How does a small helical protein hold on to a surface that mixes positive charge with greasy patches? This site on the large ribosomal subunit protein eL31, from TACK group archaea, presents arginines and lysines beside aromatic rings and a stretch of β-strand. A binder has to reckon with charge, shape and hydrogen bonding together.

The target sequence: MSESEAIPERVYVIPLRKAYYVPRKKRANKAVRIIREFVQRHLHVSEVKIGSRLNEYVWSRNCEKPPRKVKVVVRKLDEETAEVDLASE

The starting binder, an 89-residue minibinder: HLRMKVEKAVRKLENAGLGIVGSVMMDTYEFAQEAVDESDVYEEDIETVEENKEALAAQVEDESLRQELKNVMNEIAQMLKEKLAAQNQ

Predicted starting complex, target first:
Amino acid sequence: MSESEAIPERVYVIPLRKAYYVPRKKRANKAVRIIREFVQRHLHVSEVKIGSRLNEYVWSRNCEKPPRKVKVVVRKLDEETAEVDLASE
Amino acid sequence: HLRMKVEKAVRKLENAGLGIVGSVMMDTYEFAQEAVDESDVYEEDIETVEENKEALAAQVEDESLRQELKNVMNEIAQMLKEKLAAQNQ
Repeated sequence: MSESEAIPERVYVIPLRKAYYVPRKKRANKAVRIIREFVQRHLHVSEVKIGSRLNEYVWSRNCEKPPRKVKVVVRKLDEETAEVDLASE
Repeated sequence: HLRMKVEKAVRKLENAGLGIVGSVMMDTYEFAQEAVDESDVYEEDIETVEENKEALAAQVEDESLRQELKNVMNEIAQMLKEKLAAQNQ
């Protein structure tokens, strides 16, 4: 069955204001890139899986007006892969 | 000088095996310093720092190190608060 030791989930808050430095139509894509690069840089992974709740949060608010910050949970799955999703709260 | 306090705390976090926490704290300081330098501080920037403070502190078991992290993060938040007040004059 599942191990008693779960993969640790860590919470971070990522500022996304720099997504507004690009043209309006590209802002949601930039916000996702900021999130991906944050996880890649700090966890030293090459592959980042964006969770469905996070993706919907960034895109469903209007692709031209993504949120200016986001609270996420991050799990390192292996040496080169991490998963990031929207923190519940 | 706040940068030096941040760098010192980052090294302690790294030595304690909390390098990711240290990396994110440094990133948070640089984000805040950039906002101050550009005279572009918003209330939500303060919220970002304060929320990250709590999220990062939750990952630190050592009470002394946790309190030092909180103290440094509070100073970062204070820097933003002082700049925001100045911007509103």

Every structure and binding effect here is a computer prediction, not a measurement. Each design changes the incumbent, the best binder so far, and is compared with it. Substituted residues always belong to the binder.

What does I20A/A55L do? I20, in the binder's second helix, packs against target Y12, H42 and L43; A55, in its third, rests on target V11.

Prediction: The design ranks worse. L55 reaches target Y12 and K71 as well as V11, but A20 only grazes Y12 and H42. The packing surrendered at position 20 may outweigh what leucine adds.

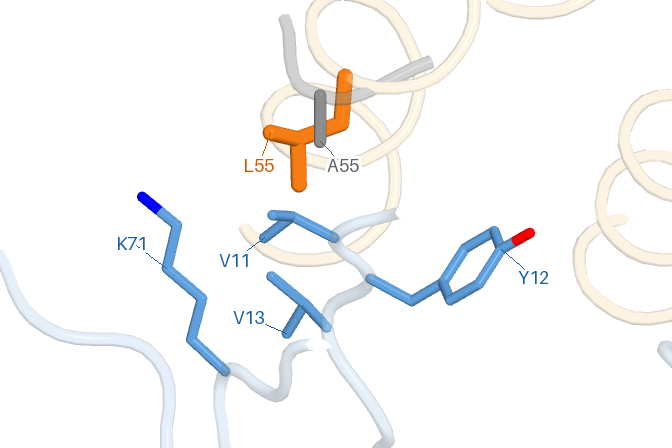
A55L beside target V11, Y12, V13 and K71, with the old side chain gray, the new one orange and the target's residues blue. In every panel, a dashed line is a polar contact in that particular model; the description keeps to bonds found in a majority of the models.

What about L18D/A57G? Neither L18, in a loop, nor A57, in the third helix, keeps up any contact with the target.

Prediction: The effect is positive, and this design becomes the incumbent. The new residues also stay clear of the target, although binder E47 now packs against target K69. Extra negative charge might suit this basic site, but the contacts do not explain the gain.

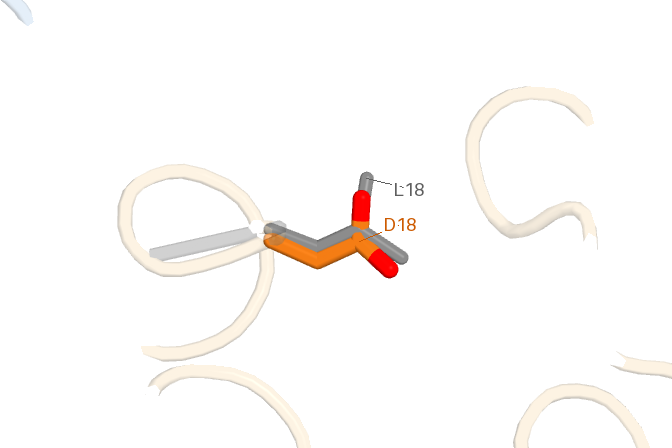
L18D, with no target residue near enough to draw.

How does V24I/E47S fare? V24, in the second helix, sits against target Y12, F38 and H42; E47, in the third, forms a salt bridge with target K69.

Prediction: A loss. I24 meets the same rings, while S47 scarcely reaches K69. The added bulk, the missing charge or both could be responsible.

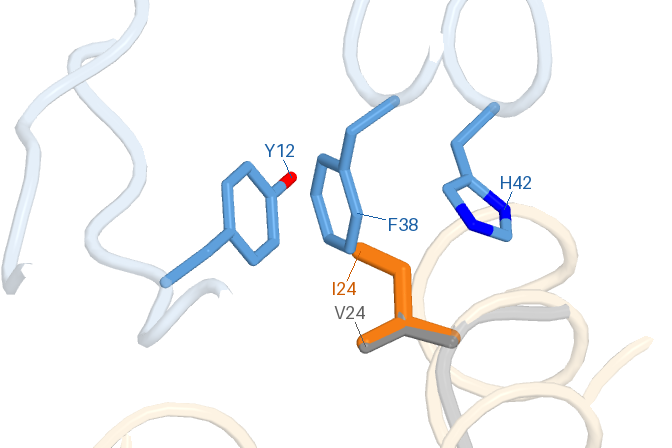
V24I against target Y12, F38 and H42.

Where does I20V/F31M lead? In the incumbent, I20 touches target Y12 and L43, and F31, farther along the second helix, touches target P15 and R17.

Prediction: It ranks better, so V20 and M31 join D18 and G57 in the incumbent. V20 packs against Y12 and H42, and M31 keeps the phenylalanine's partners. A smaller branched residue and a flexible one may settle in more comfortably, though neither can be credited alone.

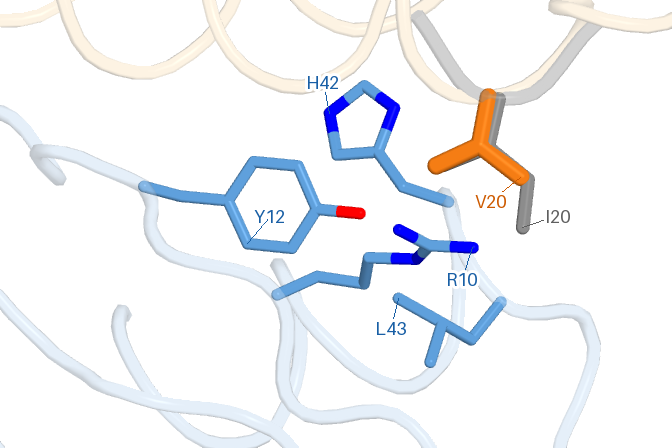
I20V near target R10, Y12, H42 and L43.

What happens with N52W/L56W in the third helix? N52 packs on target V13 and hydrogen-bonds to its backbone; L56 lies against target Y12.

Prediction: The effect is strongly negative, and no reliable binding pose emerges. Two tryptophans probably cannot fit where the helix runs close to the target's strand.

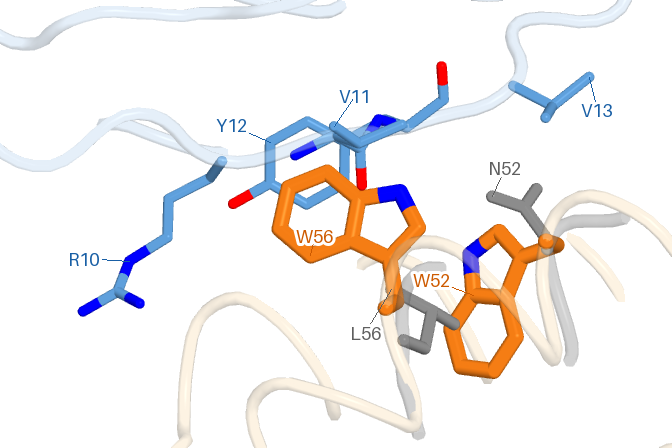
N52W/L56W overlaid on the earlier pose, near target R10, V11, Y12 and V13.

And D27G/E51P? D27, in the second helix, makes a salt bridge with target R41 and a hydrogen bond to target H42; E51, in the third, pairs with target K69.

Prediction: The design ranks far worse, with its placement uncertain. Both acids are gone, and glycine and proline each tend to destabilize helices, so binding and folding may suffer together.

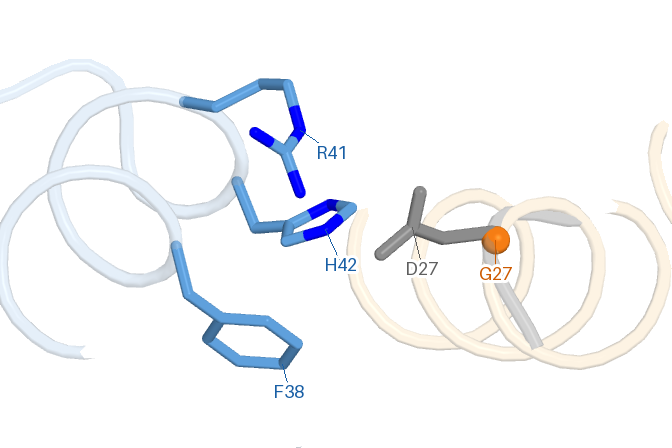
D27G overlaid on the earlier pose, near target F38, R41 and H42.

What follows from N52M/Q59A? N52 hydrogen-bonds to the backbone of target V13. Q59, later in the same helix, does likewise at target V11 and packs against R10 and Y12.

Prediction: A large loss, with no dependable model of the complex. Neither new side chain can replace those hydrogen bonds, which plausibly align the helix with the strand.

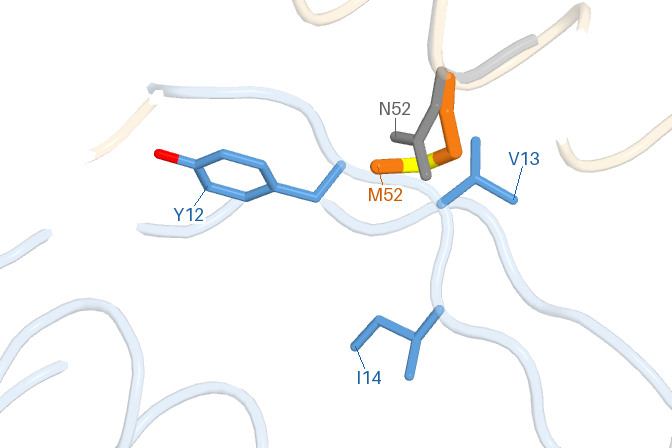
N52M overlaid on the earlier pose, near target Y12, V13 and I14.

How does the second helix take V24Y/E34Q? V24 contacts target Y12, F38 and H42, and E34 forms a salt bridge with target K18.

Prediction: The effect is strongly negative. Y24 meets the same rings, but binder V20 shifts from Y12 and H42 to target R10, which suggests crowding. Q34 keeps a hydrogen bond to K18 without the charge pairing.

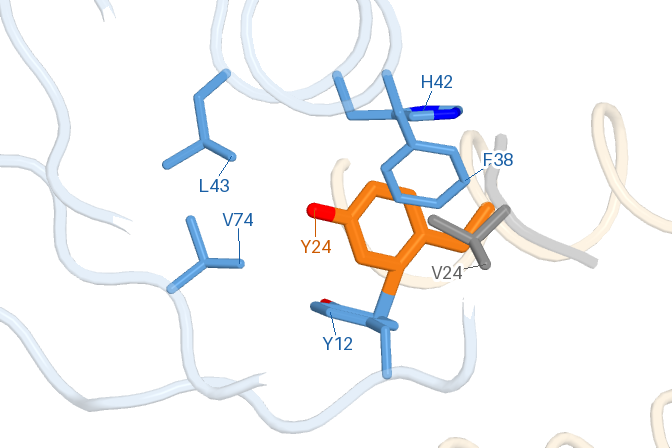
V24Y among target Y12, F38, H42, L43 and V74.

What of V24M/E51D? The first replaces the valine against target Y12, F38 and H42; the second shortens the acid paired with target K69.

Prediction: This ranks far below the incumbent. D51 keeps the salt bridge, and M24 keeps the ring contacts and adds a backbone-mediated hydrogen bond with Y12. Yet binder V20 leaves Y12 and H42, and binder D27 loses its hydrogen bond to H42. The longer residue at 24 may displace its neighbors.

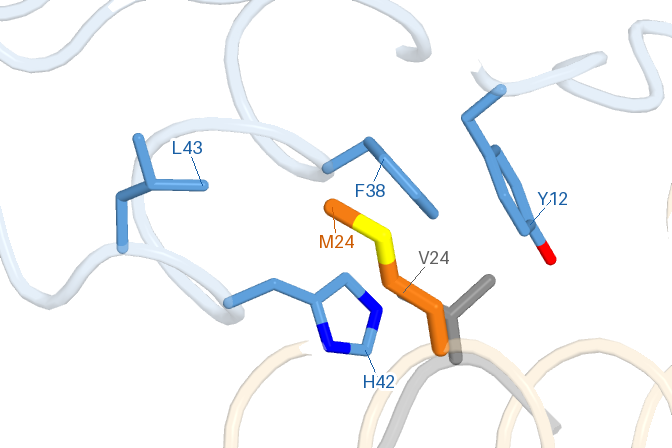
V24M among target Y12, F38, H42 and L43.

What does E34Q/E51I bring? These glutamates pair with target K18 and K69, respectively.

Prediction: A large loss, and the binder finds no convincing position. Neutral side chains cannot form either salt bridge, so the two helices may each lose an anchor.

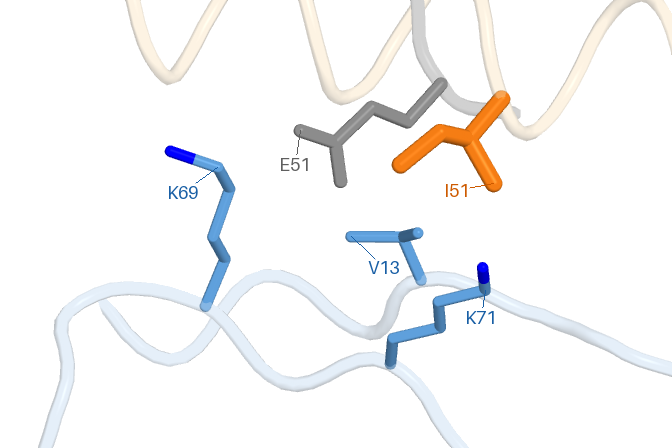
E51I near target V13, K69 and K71.

How about T48E/Q59E in the third helix? T48 packs against target V13 and P15, while Q59 touches target R10 and Y12 and bonds to the V11 backbone.

Prediction: The effect is strongly negative, leaving no trustworthy pose. Even on a basic target, acids need suitable partners: E48 would face a nonpolar patch, and E59 lacks glutamine's hydrogen-bond donor.

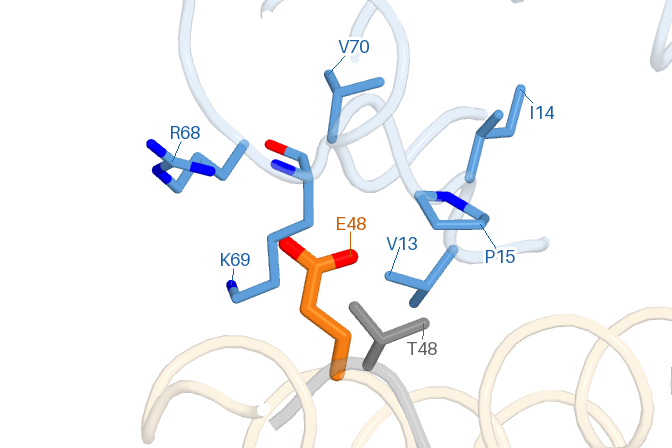
T48E overlaid on the earlier pose, near target V13, I14, P15, R68, K69 and V70.

Where does A35L/E47R rank? A35, in the second helix, just brushes target R17, and E47 pairs with target K69.

Prediction: Far worse. L35 packs against R17, but binder M31 loses that contact and binder D40 loses its salt bridge there. R47 has no lasting partner. Leucine may disturb the arrangement around R17, while K69 probably repels the arginine.

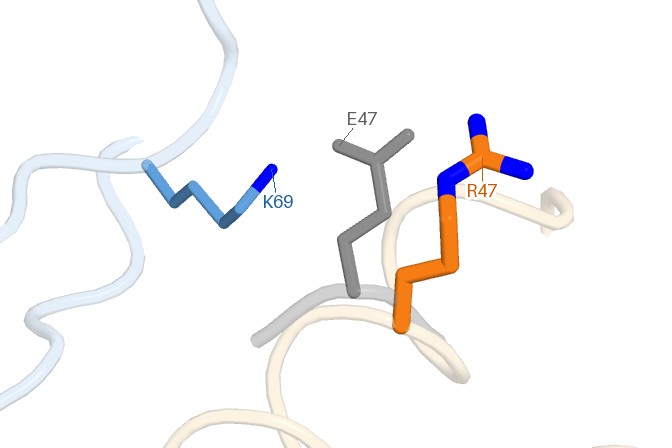
E47R near target K69.

What is the effect of D45A/Q59V? D45, in the third helix, packs and pairs with target R17; Q59 bonds to the backbone of target V11.

Prediction: Strongly negative, with the binding arrangement unresolved. Polar links disappear at both ends of this helix's contact face, and small nonpolar residues presumably cannot stand in for them.

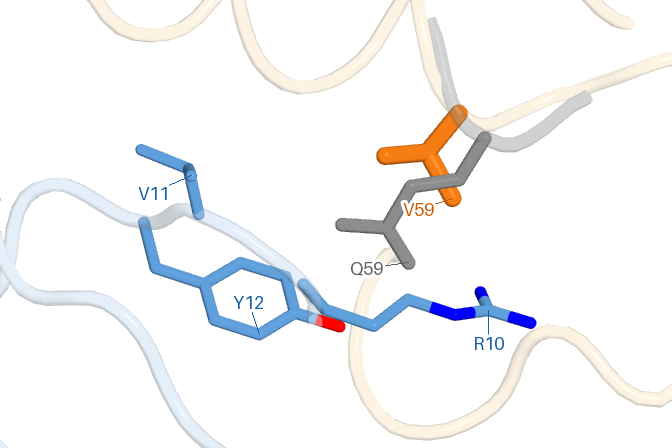
Q59V near target R10, V11 and Y12.

What comes of E34Y/E47P? E34 forms a salt bridge with target K18, and E47 with target K69.

Prediction: The loss is large. Neither new residue holds a target contact, and binder D27 loses its hydrogen bond to target H42. Removing the charge pairs may loosen the interface, and proline may also distort the third helix.

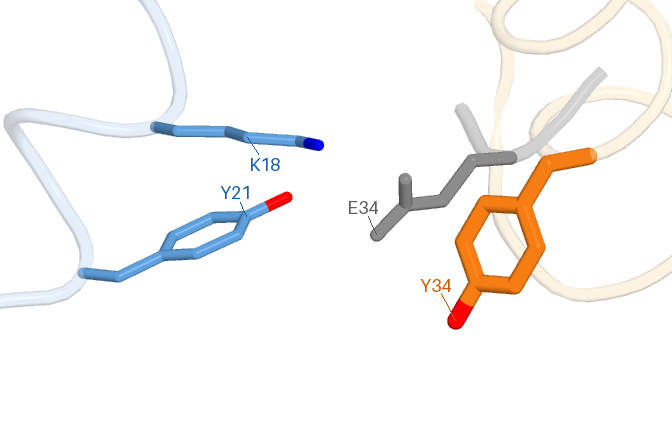
E34Y near target K18 and Y21.

How does S23Y/L56F compare? S23, in the second helix, hydrogen-bonds to target H42, and L56 packs against target Y12.

Prediction: It ranks much worse and yields no credible pose. Either ring could be too bulky for its place, and tyrosine is unlikely to reproduce serine's short-range hydrogen bond.

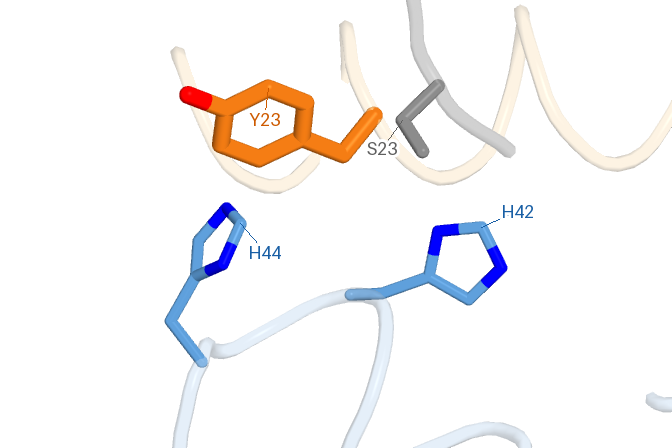
S23Y near target H42 and H44.

And V24L/D40N? V24 sits against target Y12, F38 and H42. D40, in the loop between the second and third helices, meets target R17 through a salt bridge and a backbone hydrogen bond.

Prediction: The effect is strongly negative. N40 retains the hydrogen bond but not the salt bridge. L24 keeps the ring contacts, while binder V20 slips off Y12. Lost charge and crowding are both plausible causes.

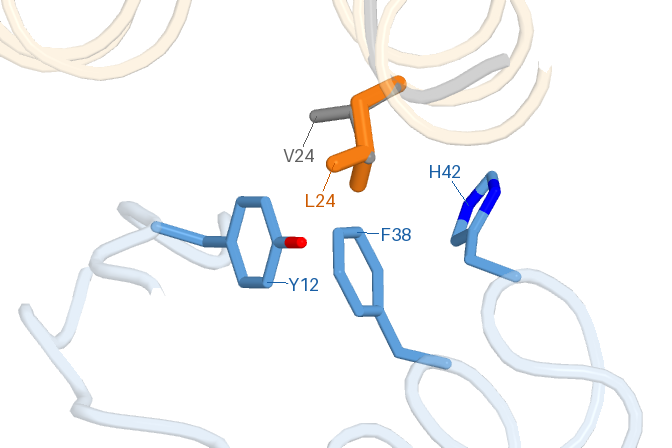
V24L against target Y12, F38 and H42.

What happens with V20I/E47Q? V20 packs against target Y12 and H42, and E47 packs and pairs with target K69.

Prediction: The ranking is essentially unchanged, and the incumbent stays. I20 touches Y12 and L43; Q47 still lies against K69, without a salt bridge. Unless the two effects cancel, position 20 accepts either branched residue and the charge at 47 is dispensable.

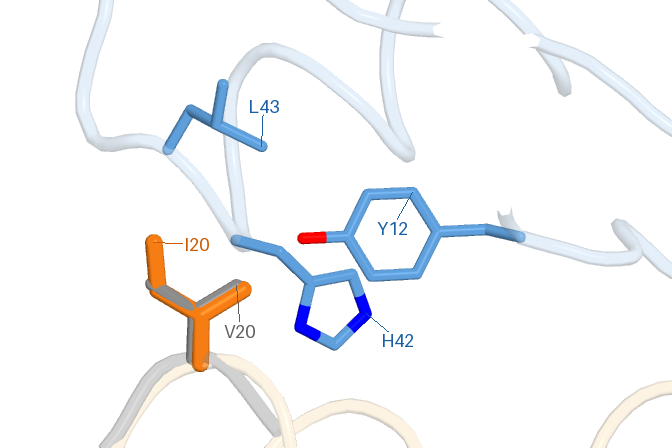
V20I against target Y12, H42 and L43.

What does Y42V/E51P do? The binder's loop residue Y42 packs against target R68, and E51 pairs with target K69.

Prediction: A large loss, with no well-defined complex. As before, proline at 51 removes a salt bridge and probably disrupts the helix, so the valine's share cannot be judged.

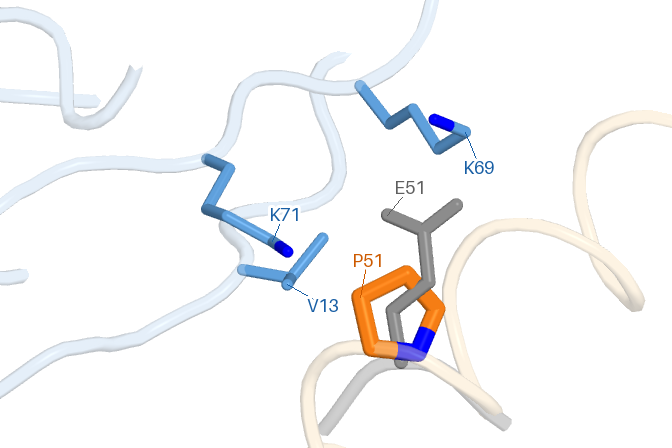
E51P overlaid on the earlier pose, near target V13, K69 and K71.

How does E34F/N52H fare? E34 pairs with target K18, and N52 bonds to the backbone of target V13.

Prediction: It ranks far worse. H52 preserves that bond and adds packing on target Y12, but F34 merely skims target Y21. Binder D40 also loses its salt bridge to target R17, and binder D27 its hydrogen bond to target H42. Losing the K18 pairing may contribute, as may histidine's bulk.

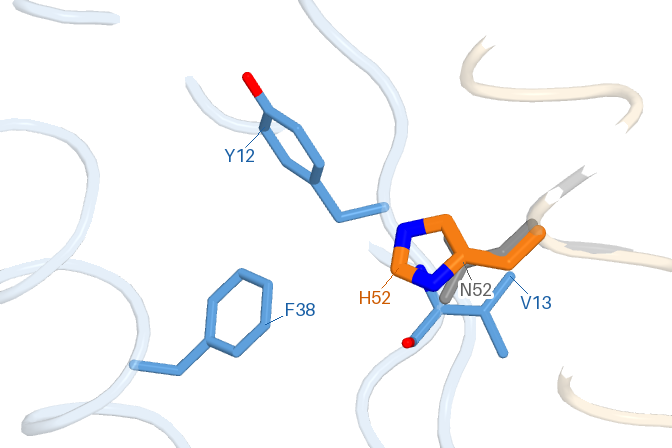
N52H near target Y12, V13 and F38.

The best design overall carries L18D/I20V/F31M/A57G. It ranks far better than the start, and its interface is predicted with confidence.

Its sequence: HLRMKVEKAVRKLENAGDGVVGSVMMDTYEMAQEAVDESDVYEEDIETVEENKEALGAQVEDESLRQELKNVMNEIAQMLKEKLAAQNQ

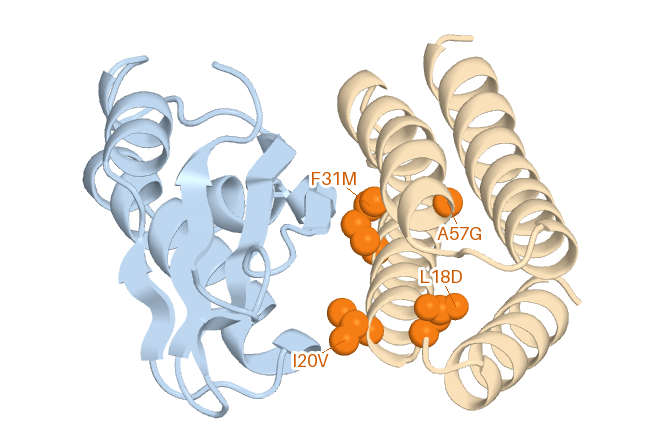
The final complex, with the target pale blue, the binder pale orange and the side chains that differ from the start as orange spheres.

So what does this target want? Because substitutions come in pairs, lessons about single positions are inferences. The predictions favor compact hydrophobic packing near target Y12, F38 and H42: valine or isoleucine at binder position 20, valine at 24 and leucine at 56. Binder M31 and T48 cover target P15.

They favor acids placed opposite particular positive charges: binder D27 at target R41, E34 at K18, D40 and D45 at R17, and E51 at K69, with glutamine apparently acceptable at binder position 47. They also favor keeping binder S23 for its hydrogen bond to target H42, and binder N52 and Q59 for theirs to the target's strand backbone.

The changes to avoid, on these predictions, are enlarging positions 23, 24, 52 or 56, shrinking 20 to alanine, stripping away the paired acids, and putting proline in the third helix, acid at 48 or positive charge opposite target K69.